# Fitting a nanobody to a RelE/ParE family toxin

The surface covered by the binder ran from a helix across a neighbouring loop and onto strands, with basic side chains scattered around a small hydrophobic patch. It belonged to a RelE/ParE family toxin from an Agrobacterium type II toxin-antitoxin system, and the binder was a 120-residue nanobody.

Target sequence: MKLRKPFWTTAAREDLFDDHIYIAVENPAAADRFVFDLEAKVRAFAERGLTGVRRDELGRGLRSFTYQKRIVVFQATEEELIVLRILHGHQDLSAIDFKQEEN

Starting nanobody: QVQLVESGGGMVQPGGSLRLSCAASGFTISKYEMSWVRRAPGKGPEWVSDISDDDDLTYYADSVKGRFTISRDNAKNTLYLQMNSLKPEDTALYYCVKIDYLGGDEFESWGQGTQVTVSS

All structures and outcomes here were model predictions, untested by experiment. Residues are numbered sequentially along each chain, not by an antibody scheme.

At the start, the nanobody's CDR1 placed Glu33 against target Leu50 and Thr51. In CDR2, Asp53 and Asp54 paired with target arginines, while in CDR3, Tyr101 lay on target Phe45, Gly52 and Val53. Each candidate was made from, and compared with, the best design so far, called the parent sequence.

## D50Y

D50Y seemed to diminish predicted affinity. In CDR2, Asp50 had only grazed target Gly49, Leu50 and Thr51, and with tyrosine there the nanobody could not be placed reliably. A large ring may not have fitted so close to that loop, and the change was dropped.

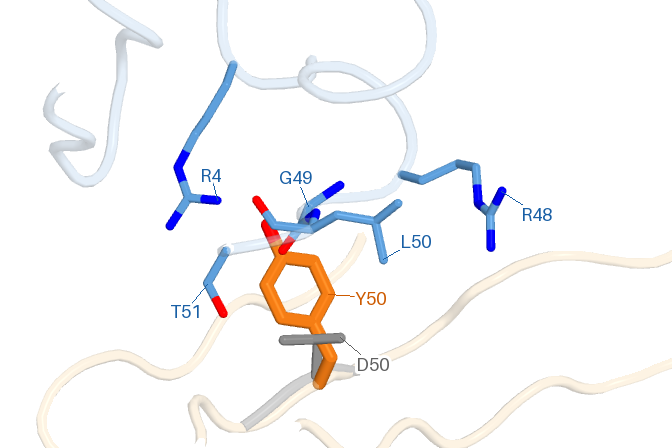
D50Y is overlaid on the parent's pose near target Gly49, Leu50 and Thr51, with the old side chain gray, the new one orange and target residues blue. In every panel, a dashed line is a polar contact in that particular model; a bond that most other predictions lack is treated as absent in the text.

## D53R

Introducing D53R was predicted to lower binding. Asp53 had formed a salt bridge with target Arg63, whereas the candidate had no dependable pose. Reversing the charge probably replaced attraction with repulsion, and the aspartate stayed.

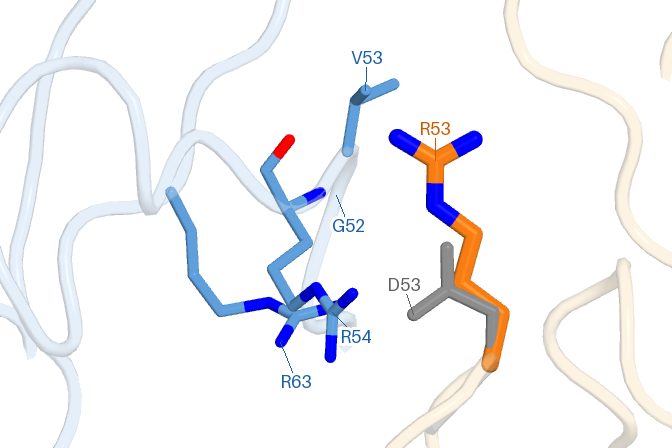
D53R is overlaid on the parent's pose beside target Arg54 and Arg63.

## L57T and Y59L

In silico, L57T with Y59L lowered affinity. In CDR2, Leu57 had rested on target Thr51 and Ala76, and Tyr59 on Leu3, Arg48 and Gly49. The smaller replacements may have covered less surface, but their placement was uncertain and neither could be blamed alone. Both were discarded.

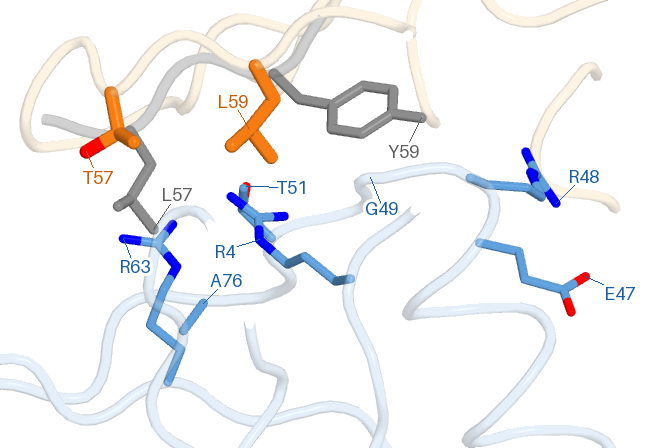
L57T and Y59L are overlaid on the parent's pose near target Arg48, Gly49, Thr51 and Ala76.

## L102K

Judged against the parent sequence, L102K conferred improved predicted binding. Neither leucine nor lysine held a lasting target contact at this CDR3 position, and the nanobody's Tyr59 lost its packing on target Leu3. The contacts therefore did not explain the gain. Lys102 was carried forward.

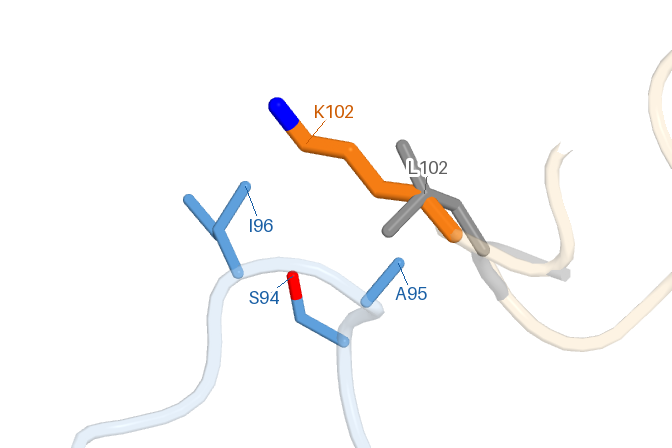
L102K is shown near target Ser94, Ala95 and Ile96, with the old binder laid onto the new pose.

## G104T

In the G104T candidate, the modelled interaction was greatly weakened. Gly104 in CDR3 had just brushed target Thr66, and threonine left no trustworthy pose. Its branching next to the backbone may have crowded the site or restricted the loop. The change was rejected.

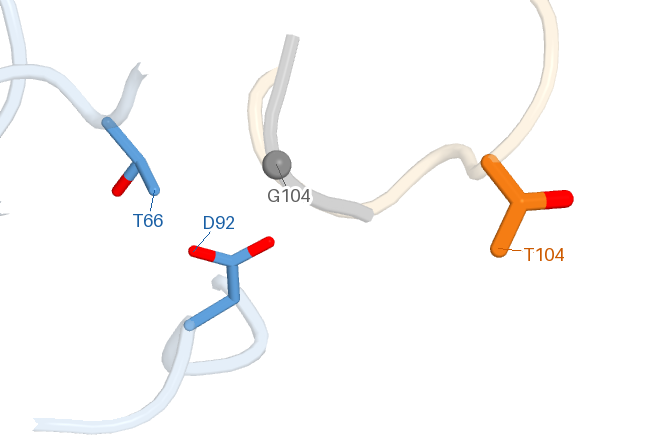
G104T is overlaid on the parent's pose near target Thr66 and Asp92.

## G104D

The G104D mutant was expected to bind more avidly than the parent sequence. Where glycine had hardly reached the target, Asp104 hydrogen-bonded to Thr66 and to the backbone of Tyr67 and Gln68. It also lay against Tyr67 and bonded to target Lys41 through its own backbone.

Nearby, the nanobody's Gly103 gained a backbone hydrogen bond to Thr66, and its Glu106 settled on target Phe45 while losing a salt bridge with Arg48. A short carboxylate is well suited to accepting bonds from hydroxyls and backbone amides, and it probably anchored the loop. Asp104 joined the parent sequence.

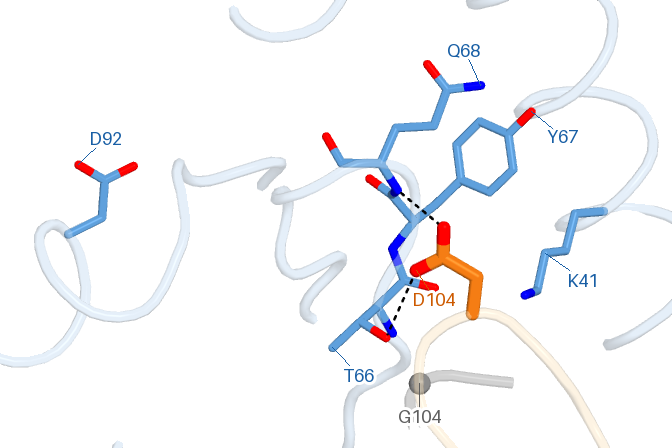
G104D is shown with target Lys41, Thr66, Tyr67 and Gln68.

## Y59I

Y59I seemed to diminish computed affinity sharply. In this parent, Tyr59 lay against target Arg4, Arg48 and Gly49 and hydrogen-bonded to the backbone of Glu47. The candidate could not be positioned with confidence. Losing the ring and hydroxyl may have been costly in this particular sequence, and the change was not kept.

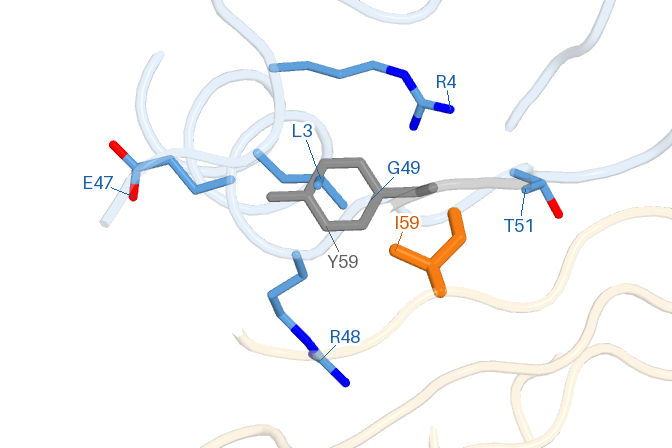
Y59I is shown with target Arg4, Glu47, Arg48 and Gly49.

## E108W

Introducing E108W was predicted to lower binding greatly. Glu108 in CDR3 had made a salt bridge with target Arg48, and no reliable pose emerged with tryptophan. The lost charge pair, the added bulk or both could have been responsible. Glu108 remained.

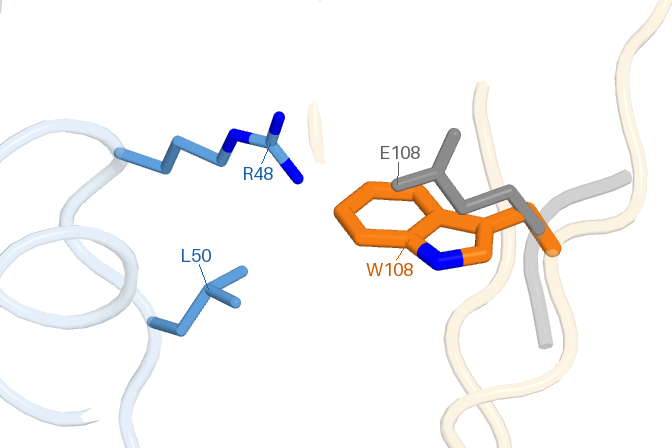
E108W is shown with target Arg48 and Leu50.

## E106I

In silico, E106I raised affinity. Glu106 in CDR3 had paired with target Lys41 and rested on Phe45, and isoleucine kept only the Phe45 contact. A nonpolar neighbour probably suited that ring well enough to outweigh the salt bridge, since shielding a carboxylate from water carries a cost. Ile106 was carried forward.

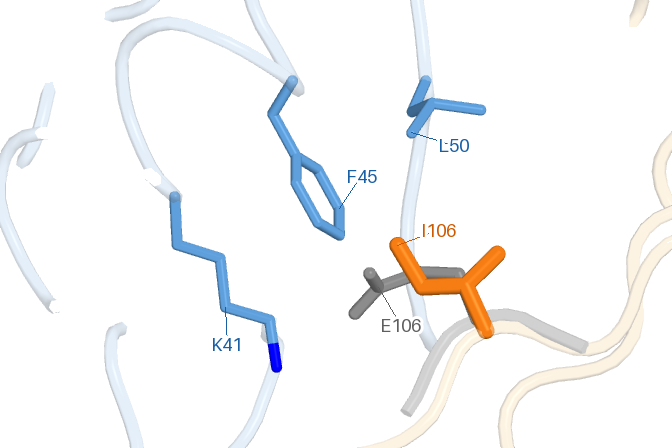
E106I is shown with target Lys41, Phe45 and Leu50.

## D104N

Judged against the parent sequence, D104N conferred much poorer predicted binding. Asparagine kept the contacts with target Lys41 and Gln68 and still leaned on Tyr67. However, it lost the hydrogen bonds to Thr66 and the Tyr67 backbone, and the nanobody's Gly103 also released Thr66.

Asparagine nearly matches aspartate in shape but is neutral and exchanges an acceptor for a donor. This suggested that the carboxylate itself mattered, and Asp104 stayed.

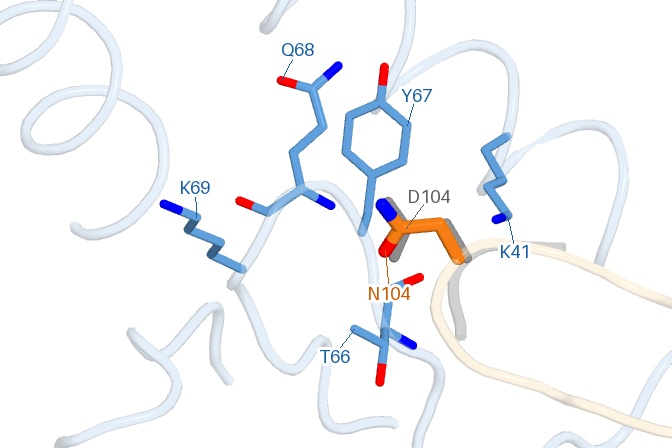
D104N is shown with target Lys41, Thr66, Tyr67 and Gln68.

## I29L

I29L seemed to leave predicted affinity about the same. Neither side chain engaged the target consistently from this CDR1 position, so exchanging similar hydrophobic residues probably altered little. The parent sequence kept Ile29.

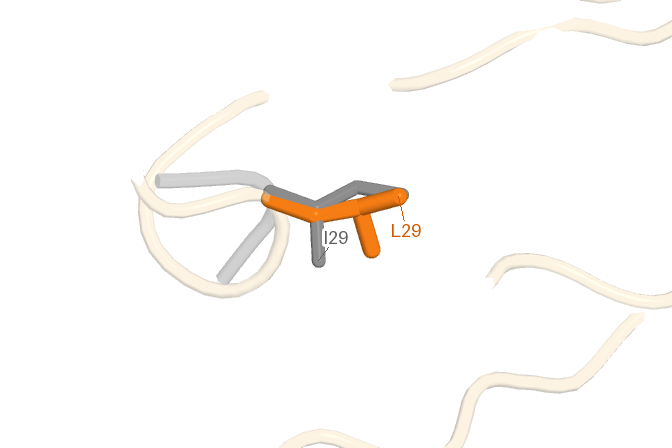
I29L is shown with no target residue close enough to draw.

## D104S

Introducing D104S was predicted to lower binding steeply. In place of aspartate's hydrogen bonds, serine made only glancing contact with target Thr66 and Gln68. The nanobody's Gly103 lost its bond to Thr66, and its Asp54 lost the salt bridge with target Arg63. A short, neutral hydroxyl apparently could not stand in for the carboxylate, and the change was dropped.

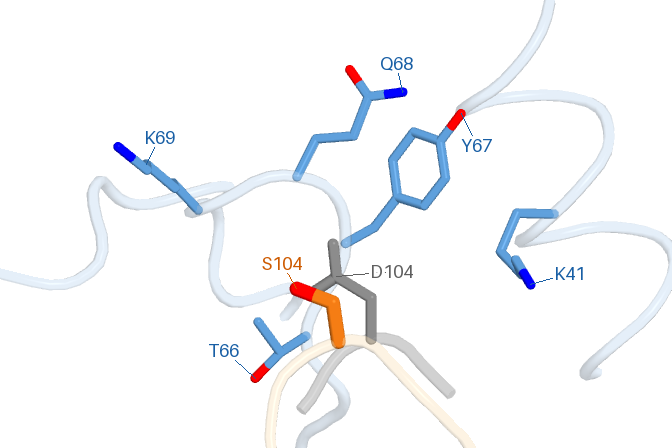
D104S is shown with target Thr66, Tyr67 and Gln68.

## D104G

In silico, returning to glycine with D104G lowered affinity by a wide margin. The aspartate's network gave way to a faint touch on target Thr66, and the bond from the nanobody's Gly103 vanished again. Its Glu33 gained a hydrogen bond to the backbone of target Gly52, evidently too little to compensate. Asp104 was retained.

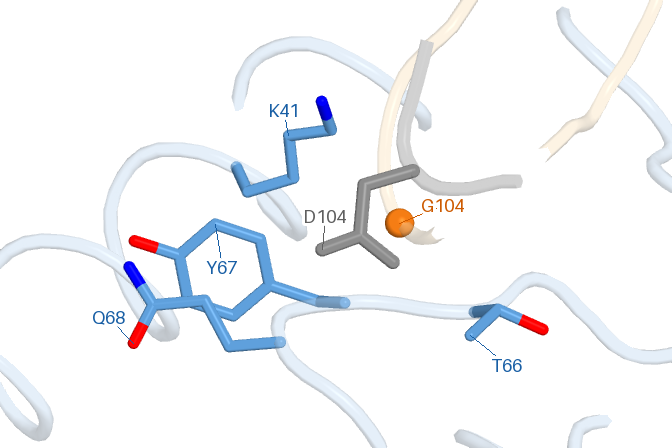
D104G is shown with target Lys41, Thr66, Tyr67 and Gln68.

## D56S and Y59I

Judged against the parent sequence, D56S with Y59I conferred improved modelled binding. In CDR2, the nanobody's Asp56 had lacked a stable contact, and Ser56 lightly touched target Arg63. Ile59 gave up tyrosine's contacts with target Glu47, Arg48 and Gly49, and sat instead against Leu3, Arg4 and Glu78.

Y59I alone had fared far worse, but in a parent that also lacked Ile106. Its effect thus seemed to depend on the surrounding sequence, and neither change could take sole credit here. Both were carried forward.

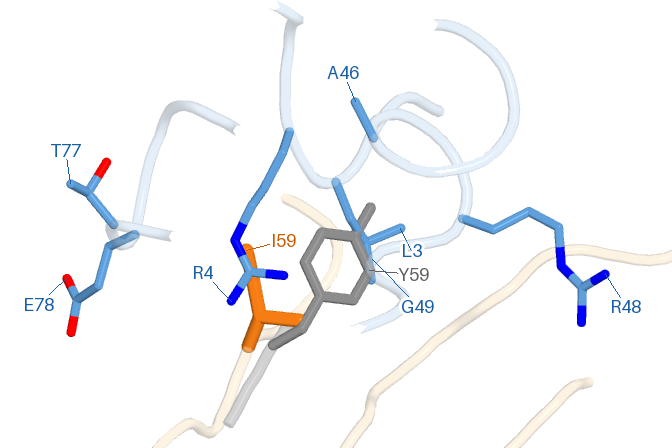
Y59I is shown with target Leu3, Arg4, Arg48 and Glu78.

## D105N

In the D105N candidate, the predicted interaction was weakened. Asp105 in CDR3 had paired with target Lys41 in the starting design, but by now it held no persistent contact, and neither did asparagine. Elsewhere, the nanobody's Ile59 left target Glu78 and its Glu33 gained a bond to the Gly52 backbone.

These contacts gave no clear explanation, although longer-range attraction to the basic surface may have fallen. Asp105 stayed.

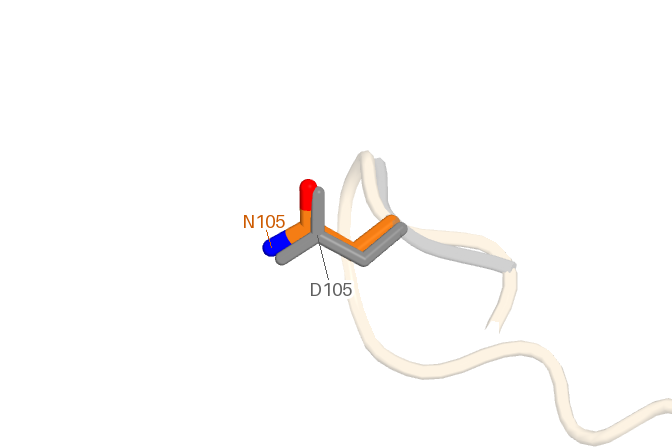
D105N is shown with no target residue near enough to draw.

## E33D and Y101R

The mutant carrying E33D and Y101R was expected to bind far less avidly than the parent sequence. Glu33 had lain on target Leu50 and Thr51, bonding to the side chain and backbone of Thr51. Tyr101 had covered target Phe45, Gly52 and Val53 and bonded to the Gly52 backbone.

The candidate had no convincing pose. Aspartate may have been too short, or arginine ill suited to a nonpolar patch among basic residues, but the effects could not be separated. Neither change was kept.

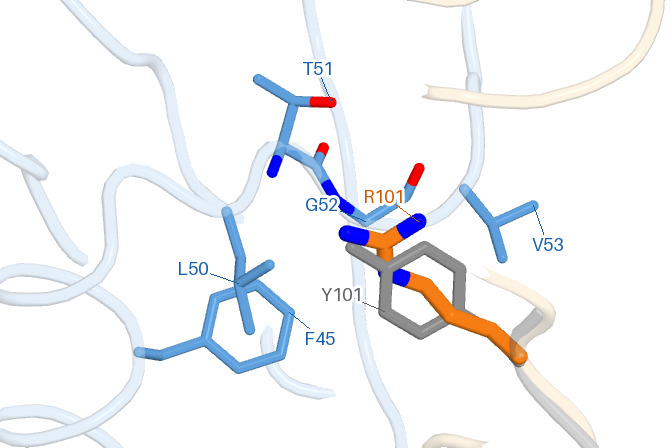
Y101R is overlaid on the parent's pose near target Phe45, Gly52 and Val53.

## E33H

E33H seemed to diminish predicted affinity severely. Histidine still touched target Leu50 and hydrogen-bonded to Thr51, but lost glutamate's packing on Thr51 and the bond to its backbone. The nanobody's Asp54, Ile59 and Ile99 also lost contact with target Arg54, Glu78 and Leu50, respectively.

Although its Tyr101 gained contacts with Leu50 and the Thr51 backbone, the histidine ring appeared to unsettle the wider interface. Glu33 remained.

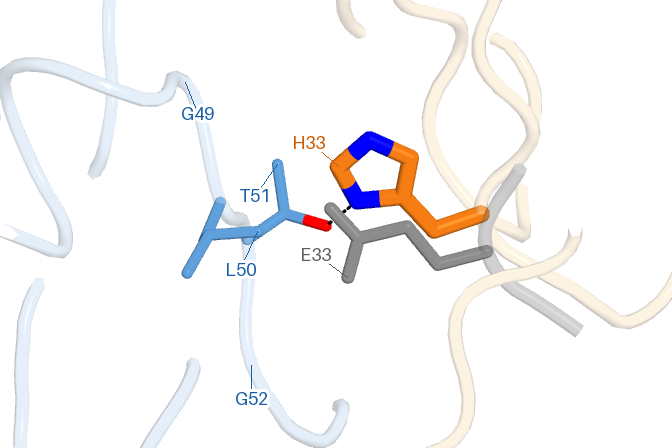
E33H is shown with target Gly49, Leu50, Thr51 and Gly52.

## K102E

Introducing K102E was predicted to leave binding essentially intact. Neither residue made a sustained contact with the target. Tolerance of the opposite charge suggested that the earlier gain from L102K had not required a positive side chain. The parent sequence kept Lys102.

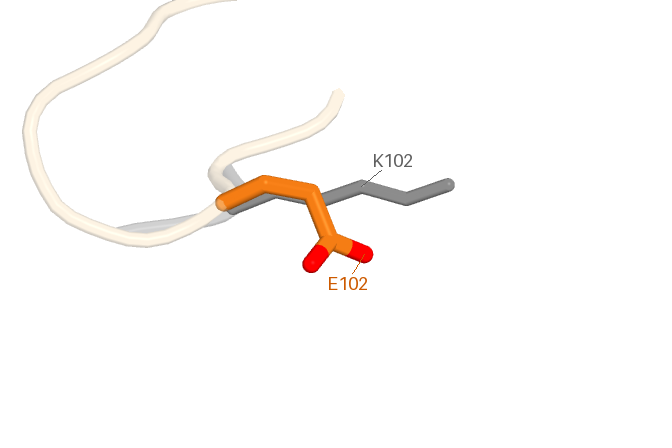
K102E is shown with no target residue within drawing range.

## The final design and what the target favored

The best design came from the D56S and Y59I candidate, which also carried L102K, G104D and E106I. It was predicted to bind far better than the starting nanobody, and its interface was modelled with confidence.

Final sequence: QVQLVESGGGMVQPGGSLRLSCAASGFTISKYEMSWVRRAPGKGPEWVSDISDDDSLTIYADSVKGRFTISRDNAKNTLYLQMNSLKPEDTALYYCVKIDYKGDDIFESWGQGTQVTVSS

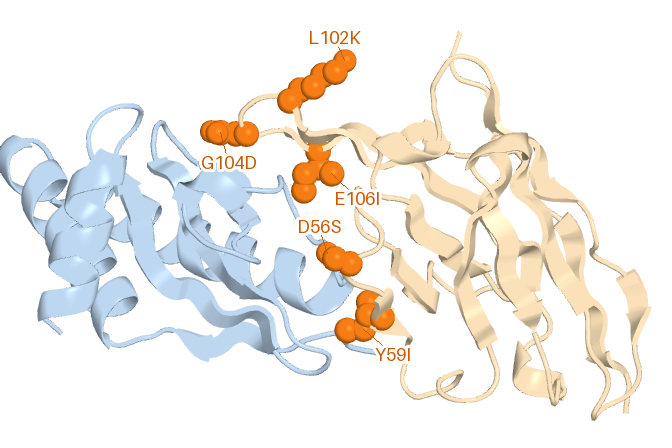
The whole final complex is shown with the target pale blue, the binder pale orange and the side chains that differ from the start as orange spheres.

At the centre of the site, the predictions favored glutamate at binder position 33, reaching the backbone of target Thr51, and nonpolar cover for target Phe45, supplied by Ile106 and the ring of Tyr101. At binder position 104 they favored aspartate, whose carboxylate could engage target Thr66 and the adjoining backbone. Glycine, serine, threonine and asparagine were all poorer choices.

Around these contacts, the predictions favored acidic side chains facing target arginines, with Asp53 at Arg63, Asp54 at Arg54 and Arg63, and Glu108 at Arg48. The binder's Leu57 and Ile59 added packing, though isoleucine was favored only in a sequence that also held Ser56 and Ile106. Binder position 102 accepted either charge and position 29 a conservative exchange, while Asp105 was preferred to asparagine despite its lack of a direct partner.

The predictions argued against bulky rings at binder positions 33, 50 and 108, and against a positive charge opposite target Arg63. They did not favor acid everywhere, however: beside target Phe45, a hydrophobic side chain was preferred even at the price of a salt bridge.